The target is a bacterial UspA domain-containing protein.

Target sequence: MAATKVLVPYNFTTQEEKALDFVINTFSQVKEAKITLFNAYPALPSVDMSASPELSKMKGPIASLSKELTEREEALKSVRQYLLDNGFDEDRVDYVFKERKKSVAEEIADLVTNGHYRVVVLSRQPVKVTRLFGRGVHAKLLSTLKNITICIAT

Starting minibinder sequence: DEKEVRKLFRTAARFILVLLALSGNSGSFSPGSDPDFEFDDDVNVKFSKEKIEKLKEITKDFQEVAKINDSAEKKEKLKNILERLKKLLE

Folding the sequences together gives this model.
Amino acid sequence: MAATKVLVPYNFTTQEEKALDFVINTFSQVKEAKITLFNAYPALPSVDMSASPELSKMKGPIASLSKELTEREEALKSVRQYLLDNGFDEDRVDYVFKERKKSVAEEIADLVTNGHYRVVVLSRQPVKVTRLFGRGVHAKLLSTLKNITICIAT
Amino acid sequence: DEKEVRKLFRTAARFILVLLALSGNSGSFSPGSDPDFEFDDDVNVKFSKEKIEKLKEITKDFQEVAKINDSAEKKEKLKNILERLKKLLE
Repeated sequence: MAATKVLVPYNFTTQEEKALDFVINTFSQVKEAKITLFNAYPALPSVDMSASPELSKMKGPIASLSKELTEREEALKSVRQYLLDNGFDEDRVDYVFKERKKSVAEEIADLVTNGHYRVVVLSRQPVKVTRLFGRGVHAKLLSTLKNITICIAT
Repeated sequence: DEKEVRKLFRTAARFILVLLALSGNSGSFSPGSDPDFEFDDDVNVKFSKEKIEKLKEITKDFQEVAKINDSAEKKEKLKNILERLKKLLE
């Protein structure tokens, strides 16, 4: 039986808790459902920052950002473990943590197409998020992808 | 001197853009123009409320620095922005 692949972009905000609840309630008992947690992290500032005294002072901050990325990958693994603790078998949940090379919306669309995902679960965008945030992800996905189910957990 | 100001400006902009992305904001940010994003009251689970508020303030101040034409004034303001970014990451 072909797996039903579910993509869950995760950006470490409180709104994603609603998406995780939806995933657990909807797919934990669906044995053919496989969940991928996805985060596309930003590229760190470059080494050229050491070209002047003021820029050389930023080496420490770059190291702090690198440590933050390591902690985020560990946090994403913890979210995977949270799903395993809530009804998913080990082989039904994985994660992708990669450096963003394009917009987040484009990275999601590429992963959906190349990975043959059938469902994308998004969180509700906060009220104060401008249309630009929505246009960045929700609108882009709707305009680009066919034969996909997009769920917005609120 | 103008080259140094450009380097400081681009560096600060890059740090702010990275921190905005890490704070859960996915809007666009263009140095030298008004940003087209808003901060979200939903707190990123990896960033404290205090850190988010400081980032908002730095971002607003950087937007004003982008409008400065005097190179010496702009340079001093950019040095201040970079120091605040450094402290935010400590």

None of these binders has been made or assayed, so every structure and every effect on binding described here is a prediction.

The first trial, G27A, ranks worse than the starting design. G27 lies in the binder's first strand and only grazes the target's F133, and alanine makes no lasting contact at all. Elsewhere, the binder's A21 gains a backbone hydrogen bond to target R72, while its K46 loses contact with that arginine and its L89 loses a backbone hydrogen bond to target S64. The cost may lie in these distant shifts, since little changes at the site itself.

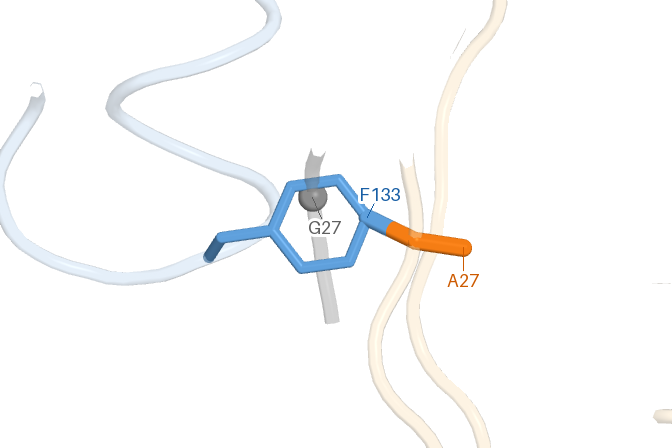
G27A near target F133, with the old side chain in gray, the new one in orange and target residues in blue. These views use one predicted model apiece and draw its polar contacts as dashes; some don't hold up in repeat predictions, and the text doesn't count them.

L22I, in the binder's first helix, also gives weaker predicted binding. Leucine rests against target P42 and R72, and its backbone hydrogen-bonds to the arginine. Isoleucine still reaches R72 but exchanges P42 for E68 and loses the hydrogen bond. New contacts from binder L17 and L19 do not make up the difference. Branching next to the backbone probably changes how this part of the helix seats.

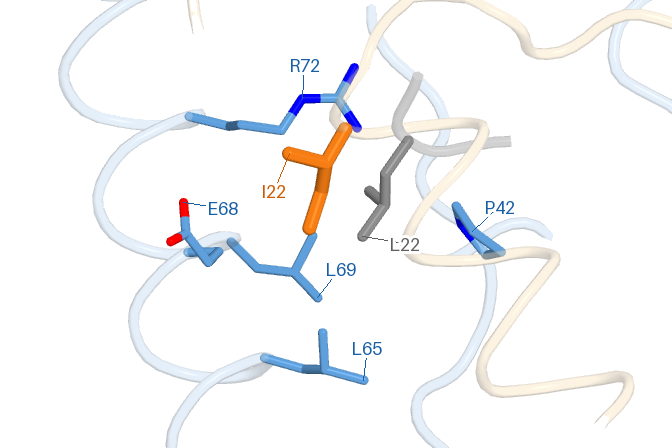
L22I with target P42, L65, E68, L69 and R72.

K46L ranks far better and becomes the parent. This binder loop residue lies against target F12 and R72 both before and after the mutation, so the likely difference is chemical. Lysine brings a positive charge close to an arginine, whereas leucine offers an uncharged, nonpolar surface to the phenyl ring and the arginine's aliphatic stem. The binder's T11 and F15 also pick up contacts with target V47.

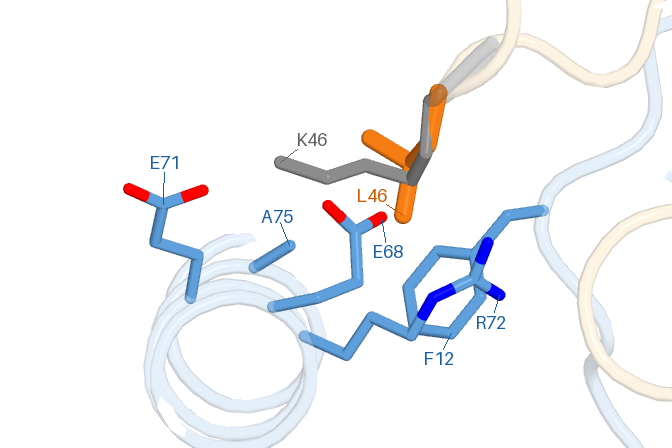
K46L with target F12, E68, E71, R72 and A75.

On this new parent, L82W is strongly disfavored by the calculation. L82, in the binder's third helix, sits against target M58, and tryptophan extends that contact to P61. But binder F15 loses M58, and both T11 and F15 lose V47, even as the start of the first helix finds new contacts around target S52, E54 and L55. The indole appears to crowd the space that F15 shares, shifting the neighboring helix.

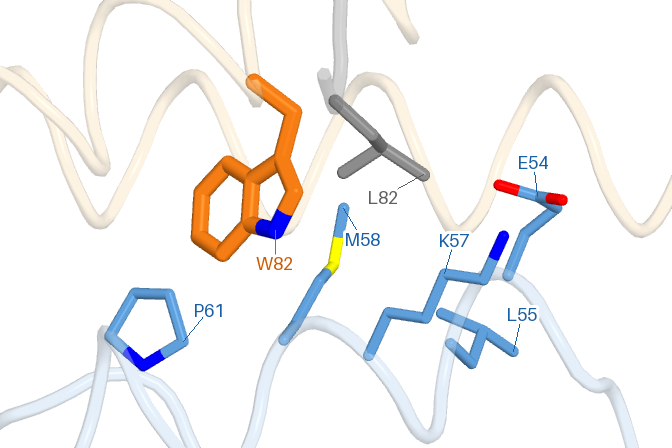
L82W with target E54, L55, K57, M58 and P61.

L46T makes a poorer predicted binder than the parent. Threonine gains a hydrogen bond to target R72 but no longer reaches F12, and the binder's nearby N44 loses its hydrogen bonds to the backbone of target N11 and F12. Covering the phenyl ring seems to be worth more here than a polar bond to the arginine.

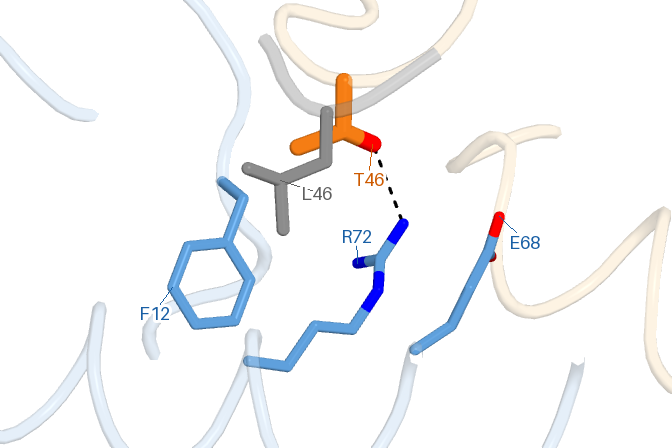
L46T with target F12, E68 and R72.

G27S leaves the ranking essentially unchanged, and the parent keeps its glycine. Serine brushes target F133 as lightly as glycine does, and binder N44 loses its bond to target N11 at no evident cost. The position can therefore accept a small side chain, though the contacts do not explain why serine is tolerated when alanine, on the earlier parent, is not.

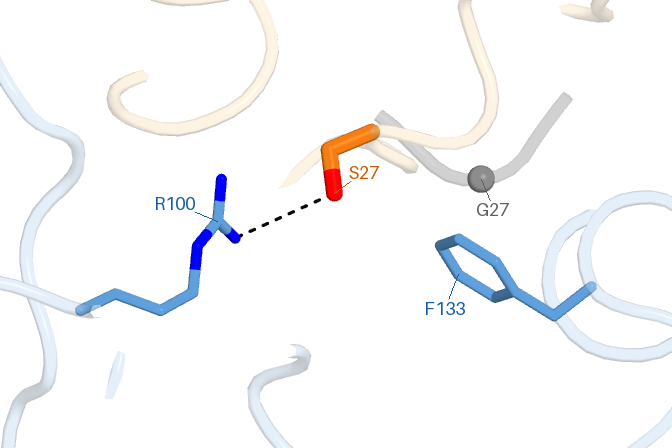
G27S with target R100 and F133.

D41F is predicted to destabilize the complex. Neither aspartate nor phenylalanine at this binder loop position holds a contact with the target, so the new ring finds no partner. Binder V43 gains target T14, but L22 slips off target P42 and N44 loses its bond to target N11. Any effect is presumably indirect, perhaps through the shape of the loop.

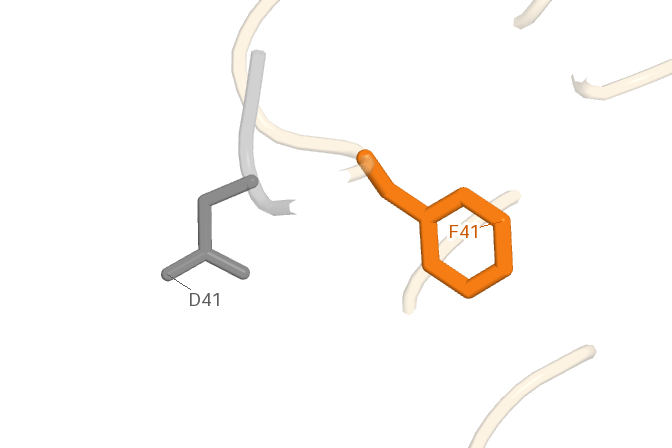
D41F, with the old binder laid onto the new pose and no target residue near enough to be drawn.

With N44K, predicted binding is much weaker. In the parent, this binder loop asparagine leans on target F12 and hydrogen-bonds to the backbone of both N11 and F12. Lysine keeps none of this, and the first helix also suffers, with F15 losing target V47 and V18 losing target P45. A short amide is well suited to pairing with exposed backbone, a job that a long, flexible, charged side chain apparently cannot take over.

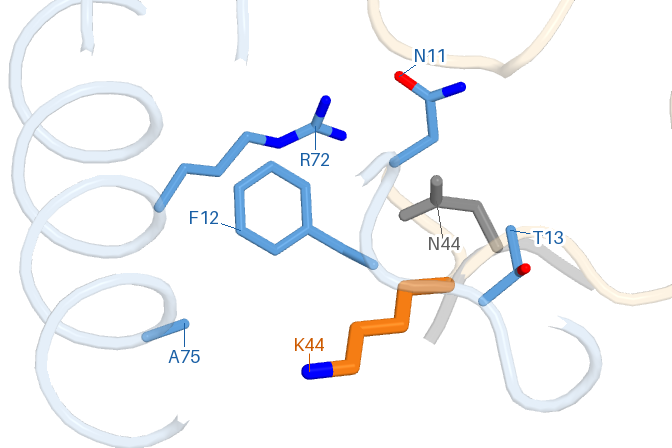
N44K with target N11, F12, T13, R72 and A75.

F15L ranks below the parent. From the binder's first helix, F15 reaches into a hydrophobic patch formed by P45 and V47 on a target loop and M58, P61, I62 and L65 on a target helix. Leucine retains only P45 and I62, and binder V18 also loses P45. It is suitably nonpolar but seems too small to span the patch.

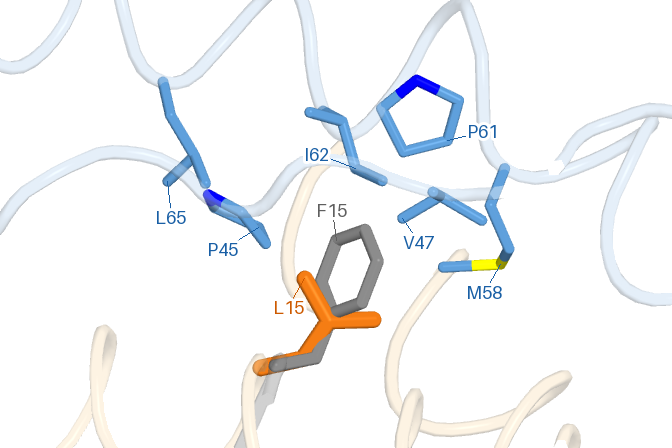
F15L with target P45, V47, M58, P61, I62 and L65.

F15W is a much poorer predicted binder than the parent. Tryptophan keeps the phenylalanine's partners except for target V47. Binder T11 also loses V47, K7 loses its salt bridge to target D48, and N44 its bond to target N11, against a new salt bridge between binder K51 and target E68. The larger ring may wedge the first helix away from the target loop carrying V47 and D48, so extra bulk is no substitute for fit.

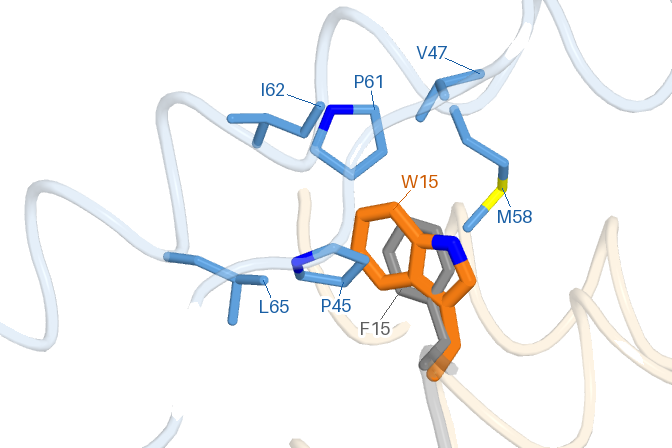
F15W with target P45, V47, M58, P61, I62 and L65.

The calculation disfavors L89F, near the end of the binder's third helix. Leucine lies against target P61 and L65 and makes a backbone hydrogen bond to S64. Phenylalanine touches the same residues but loses the hydrogen bond, and binder F15 again loses target V47. The ring probably needs a slightly different placement of the helix end.

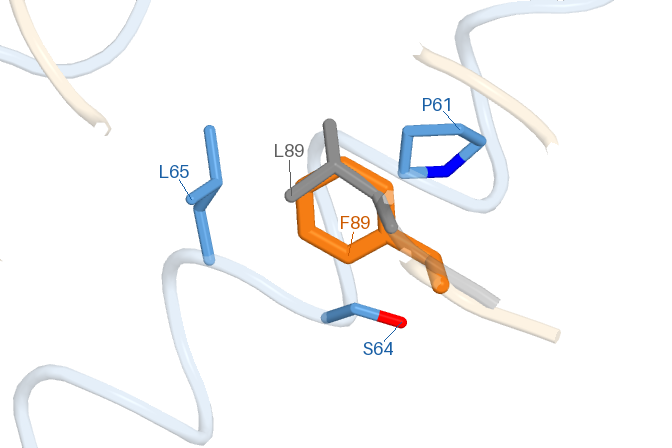
L89F with target P61, S64 and L65.

L19Y ranks about level with the parent and is not kept. L19, in the binder's first helix, only skims target L65, whereas tyrosine settles against it. Binder L22 and L46 gain target L69 and E68, respectively. Meanwhile, binder K7 loses its salt bridge to target D48, F15 loses target V47, and E38 loses target K128. The gains and losses appear to cancel.

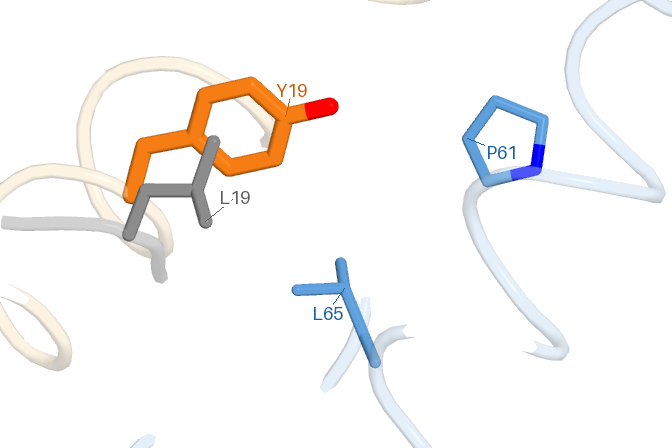
L19Y with target P61 and L65.

L46I weakens predicted binding. Isoleucine contacts target F12 and R72 just as leucine does, while binder K51 gains a salt bridge to target E68 and N44 loses its bond to target N11. These changes do not clearly explain the result. Isoleucine and threonine both branch at the beta carbon, however, which suggests that this loop position cares about shape as well as hydrophobicity.

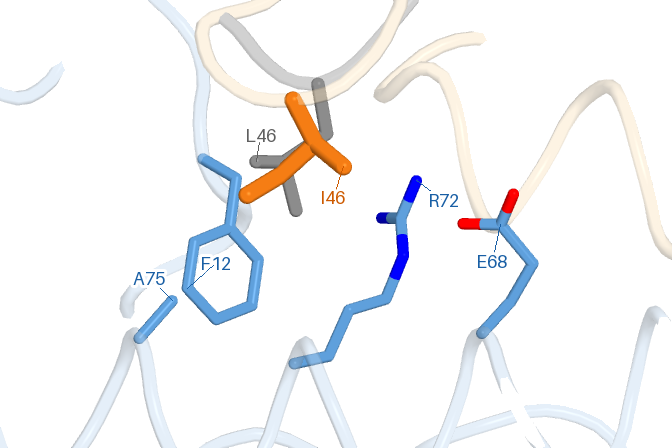
L46I with target F12, E68, R72 and A75.

V45F makes no appreciable difference to the ranking, so valine stays. This binder loop residue forms a backbone-to-backbone hydrogen bond with target F12 and lies against F12 and T14. Phenylalanine preserves the bond and the F12 contact, trading T14 for T13. The main chain probably does the essential work, leaving some freedom in the side chain.

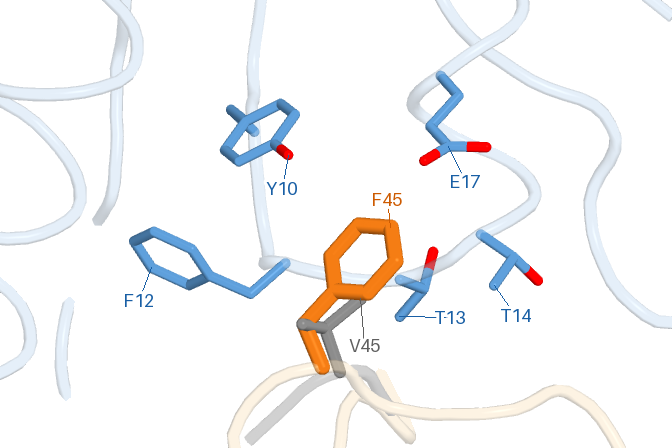
V45F with target Y10, F12, T13, T14 and E17.

L89D is predicted to destabilize the complex severely. Aspartate gives up leucine's contacts with target P61 and L65 and the backbone bond to S64, and it places a negative charge near target E68. Farther off, binder F15 loses target V47 and N44 loses its bonds to the target backbone. Lost nonpolar contact and charge repulsion probably both contribute.

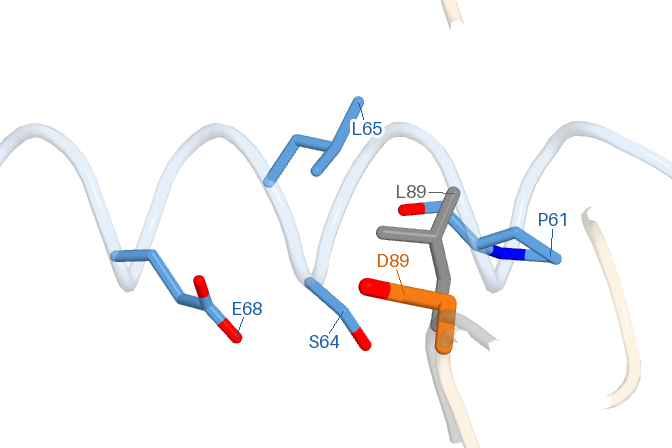
L89D with target P61, S64, L65 and E68.

F39L is effectively neutral in the calculation and is not carried forward. The phenylalanine in this binder loop has no persistent contact with the target, and leucine comes only marginally into reach of target P126. Binder N44 loses its bond to target N11, as it does in the neutral G27S trial, so that bond alone is a poor guide to the outcome.

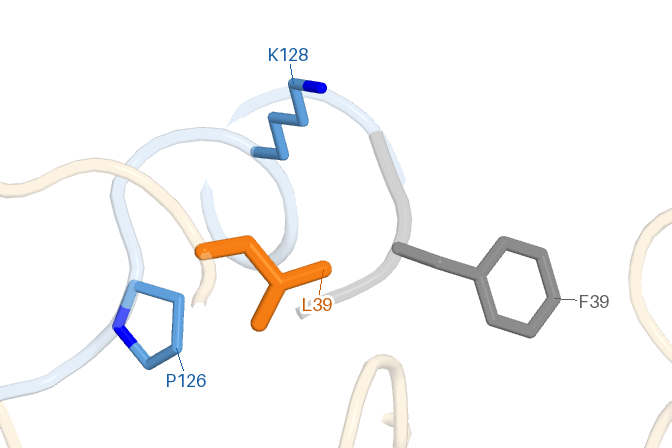
F39L near target P126 and K128, with the old binder laid onto the new pose.

F15V gives weaker predicted binding than the parent. Of the whole hydrophobic patch that phenylalanine covers on the target, valine reaches only I62, and nothing is gained elsewhere. With leucine and tryptophan also disfavored, the simplest reading is that a phenyl ring matches the available space.

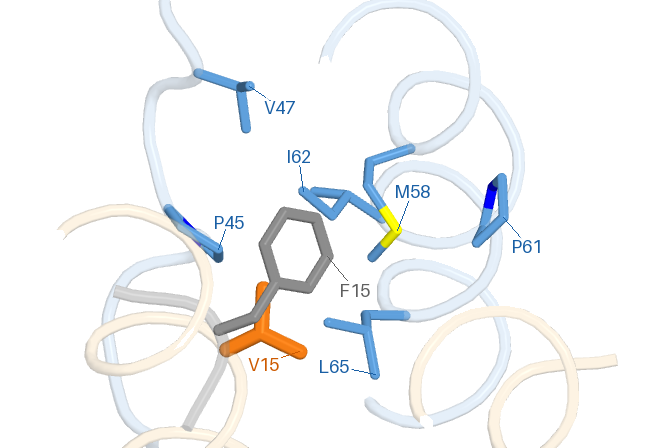
F15V with target P45, V47, M58, P61, I62 and L65.

R14E ranks better and becomes the parent. Arginine at this position in the binder's first helix lies against target P45. Glutamate keeps that contact and adds a hydrogen bond to the backbone of target S46. A carboxylate can accept a bond from a backbone NH, which arginine's side chain cannot, and this plausibly fastens the helix to the target loop beside the F15 patch.

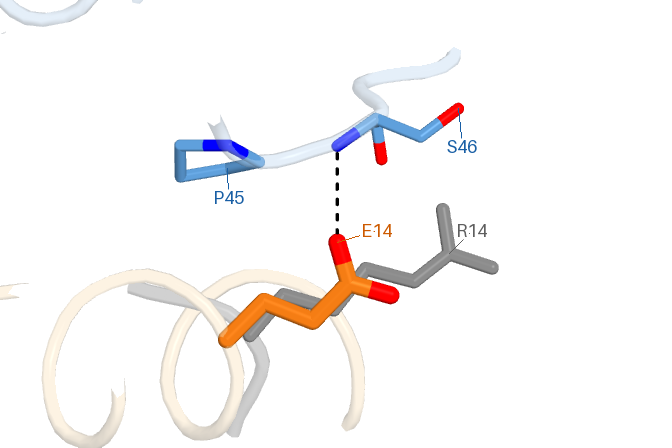
R14E with target P45 and S46.

The best design of the run is thus R14E/K46L. It ranks far better than the starting design, and its interface is predicted with confidence.

Final sequence: DEKEVRKLFRTAAEFILVLLALSGNSGSFSPGSDPDFEFDDDVNVLFSKEKIEKLKEITKDFQEVAKINDSAEKKEKLKNILERLKKLLE

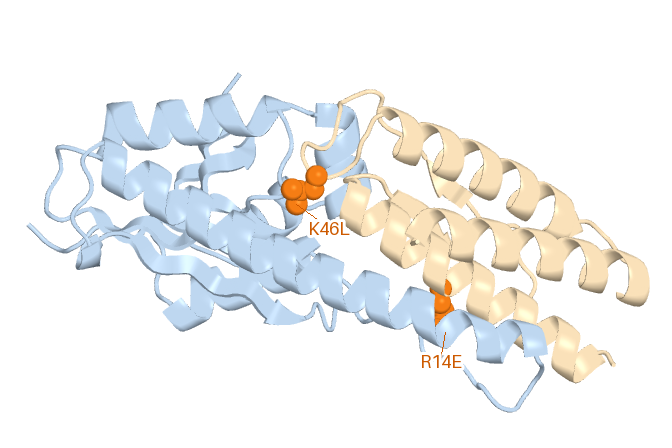
The final complex, with the target in pale blue, the binder in pale orange and the side chains changed by R14E/K46L as orange spheres.

For this target, the predictions favor a binder that fills the hydrophobic patch around P45, V47, M58, P61, I62 and L65 with closely fitting side chains. On the binder, phenylalanine at 15 is the centerpiece and outranks both the smaller and the larger replacements tried. Leucines at 82 and 89 flank it, and leucine at 22 bridges target P42 and R72. Binder L8, T11 and V18 extend the contact along the first helix, and K7 and K79 form salt bridges with target D48 and E54, though none of these is tested by mutation.

At target F12 and R72, the calculation favors leucine at binder position 46 over lysine, threonine or isoleucine. Where the target exposes backbone, it favors polar partners: asparagine at 44 for the N11 and F12 stretch, the main chain of residue 45 for F12, and glutamate at 14 for S46. Binder positions 19, 27, 39 and 45 each tolerate a substitution without profiting from it.

The choices predicted to cost most are tryptophan at binder position 15 or 82, lysine at 44 or 46, and aspartate at 89 near target E68. Isoleucine at 22, phenylalanine at 89 and phenylalanine at 41, where it has no target surface to meet, are also disfavored.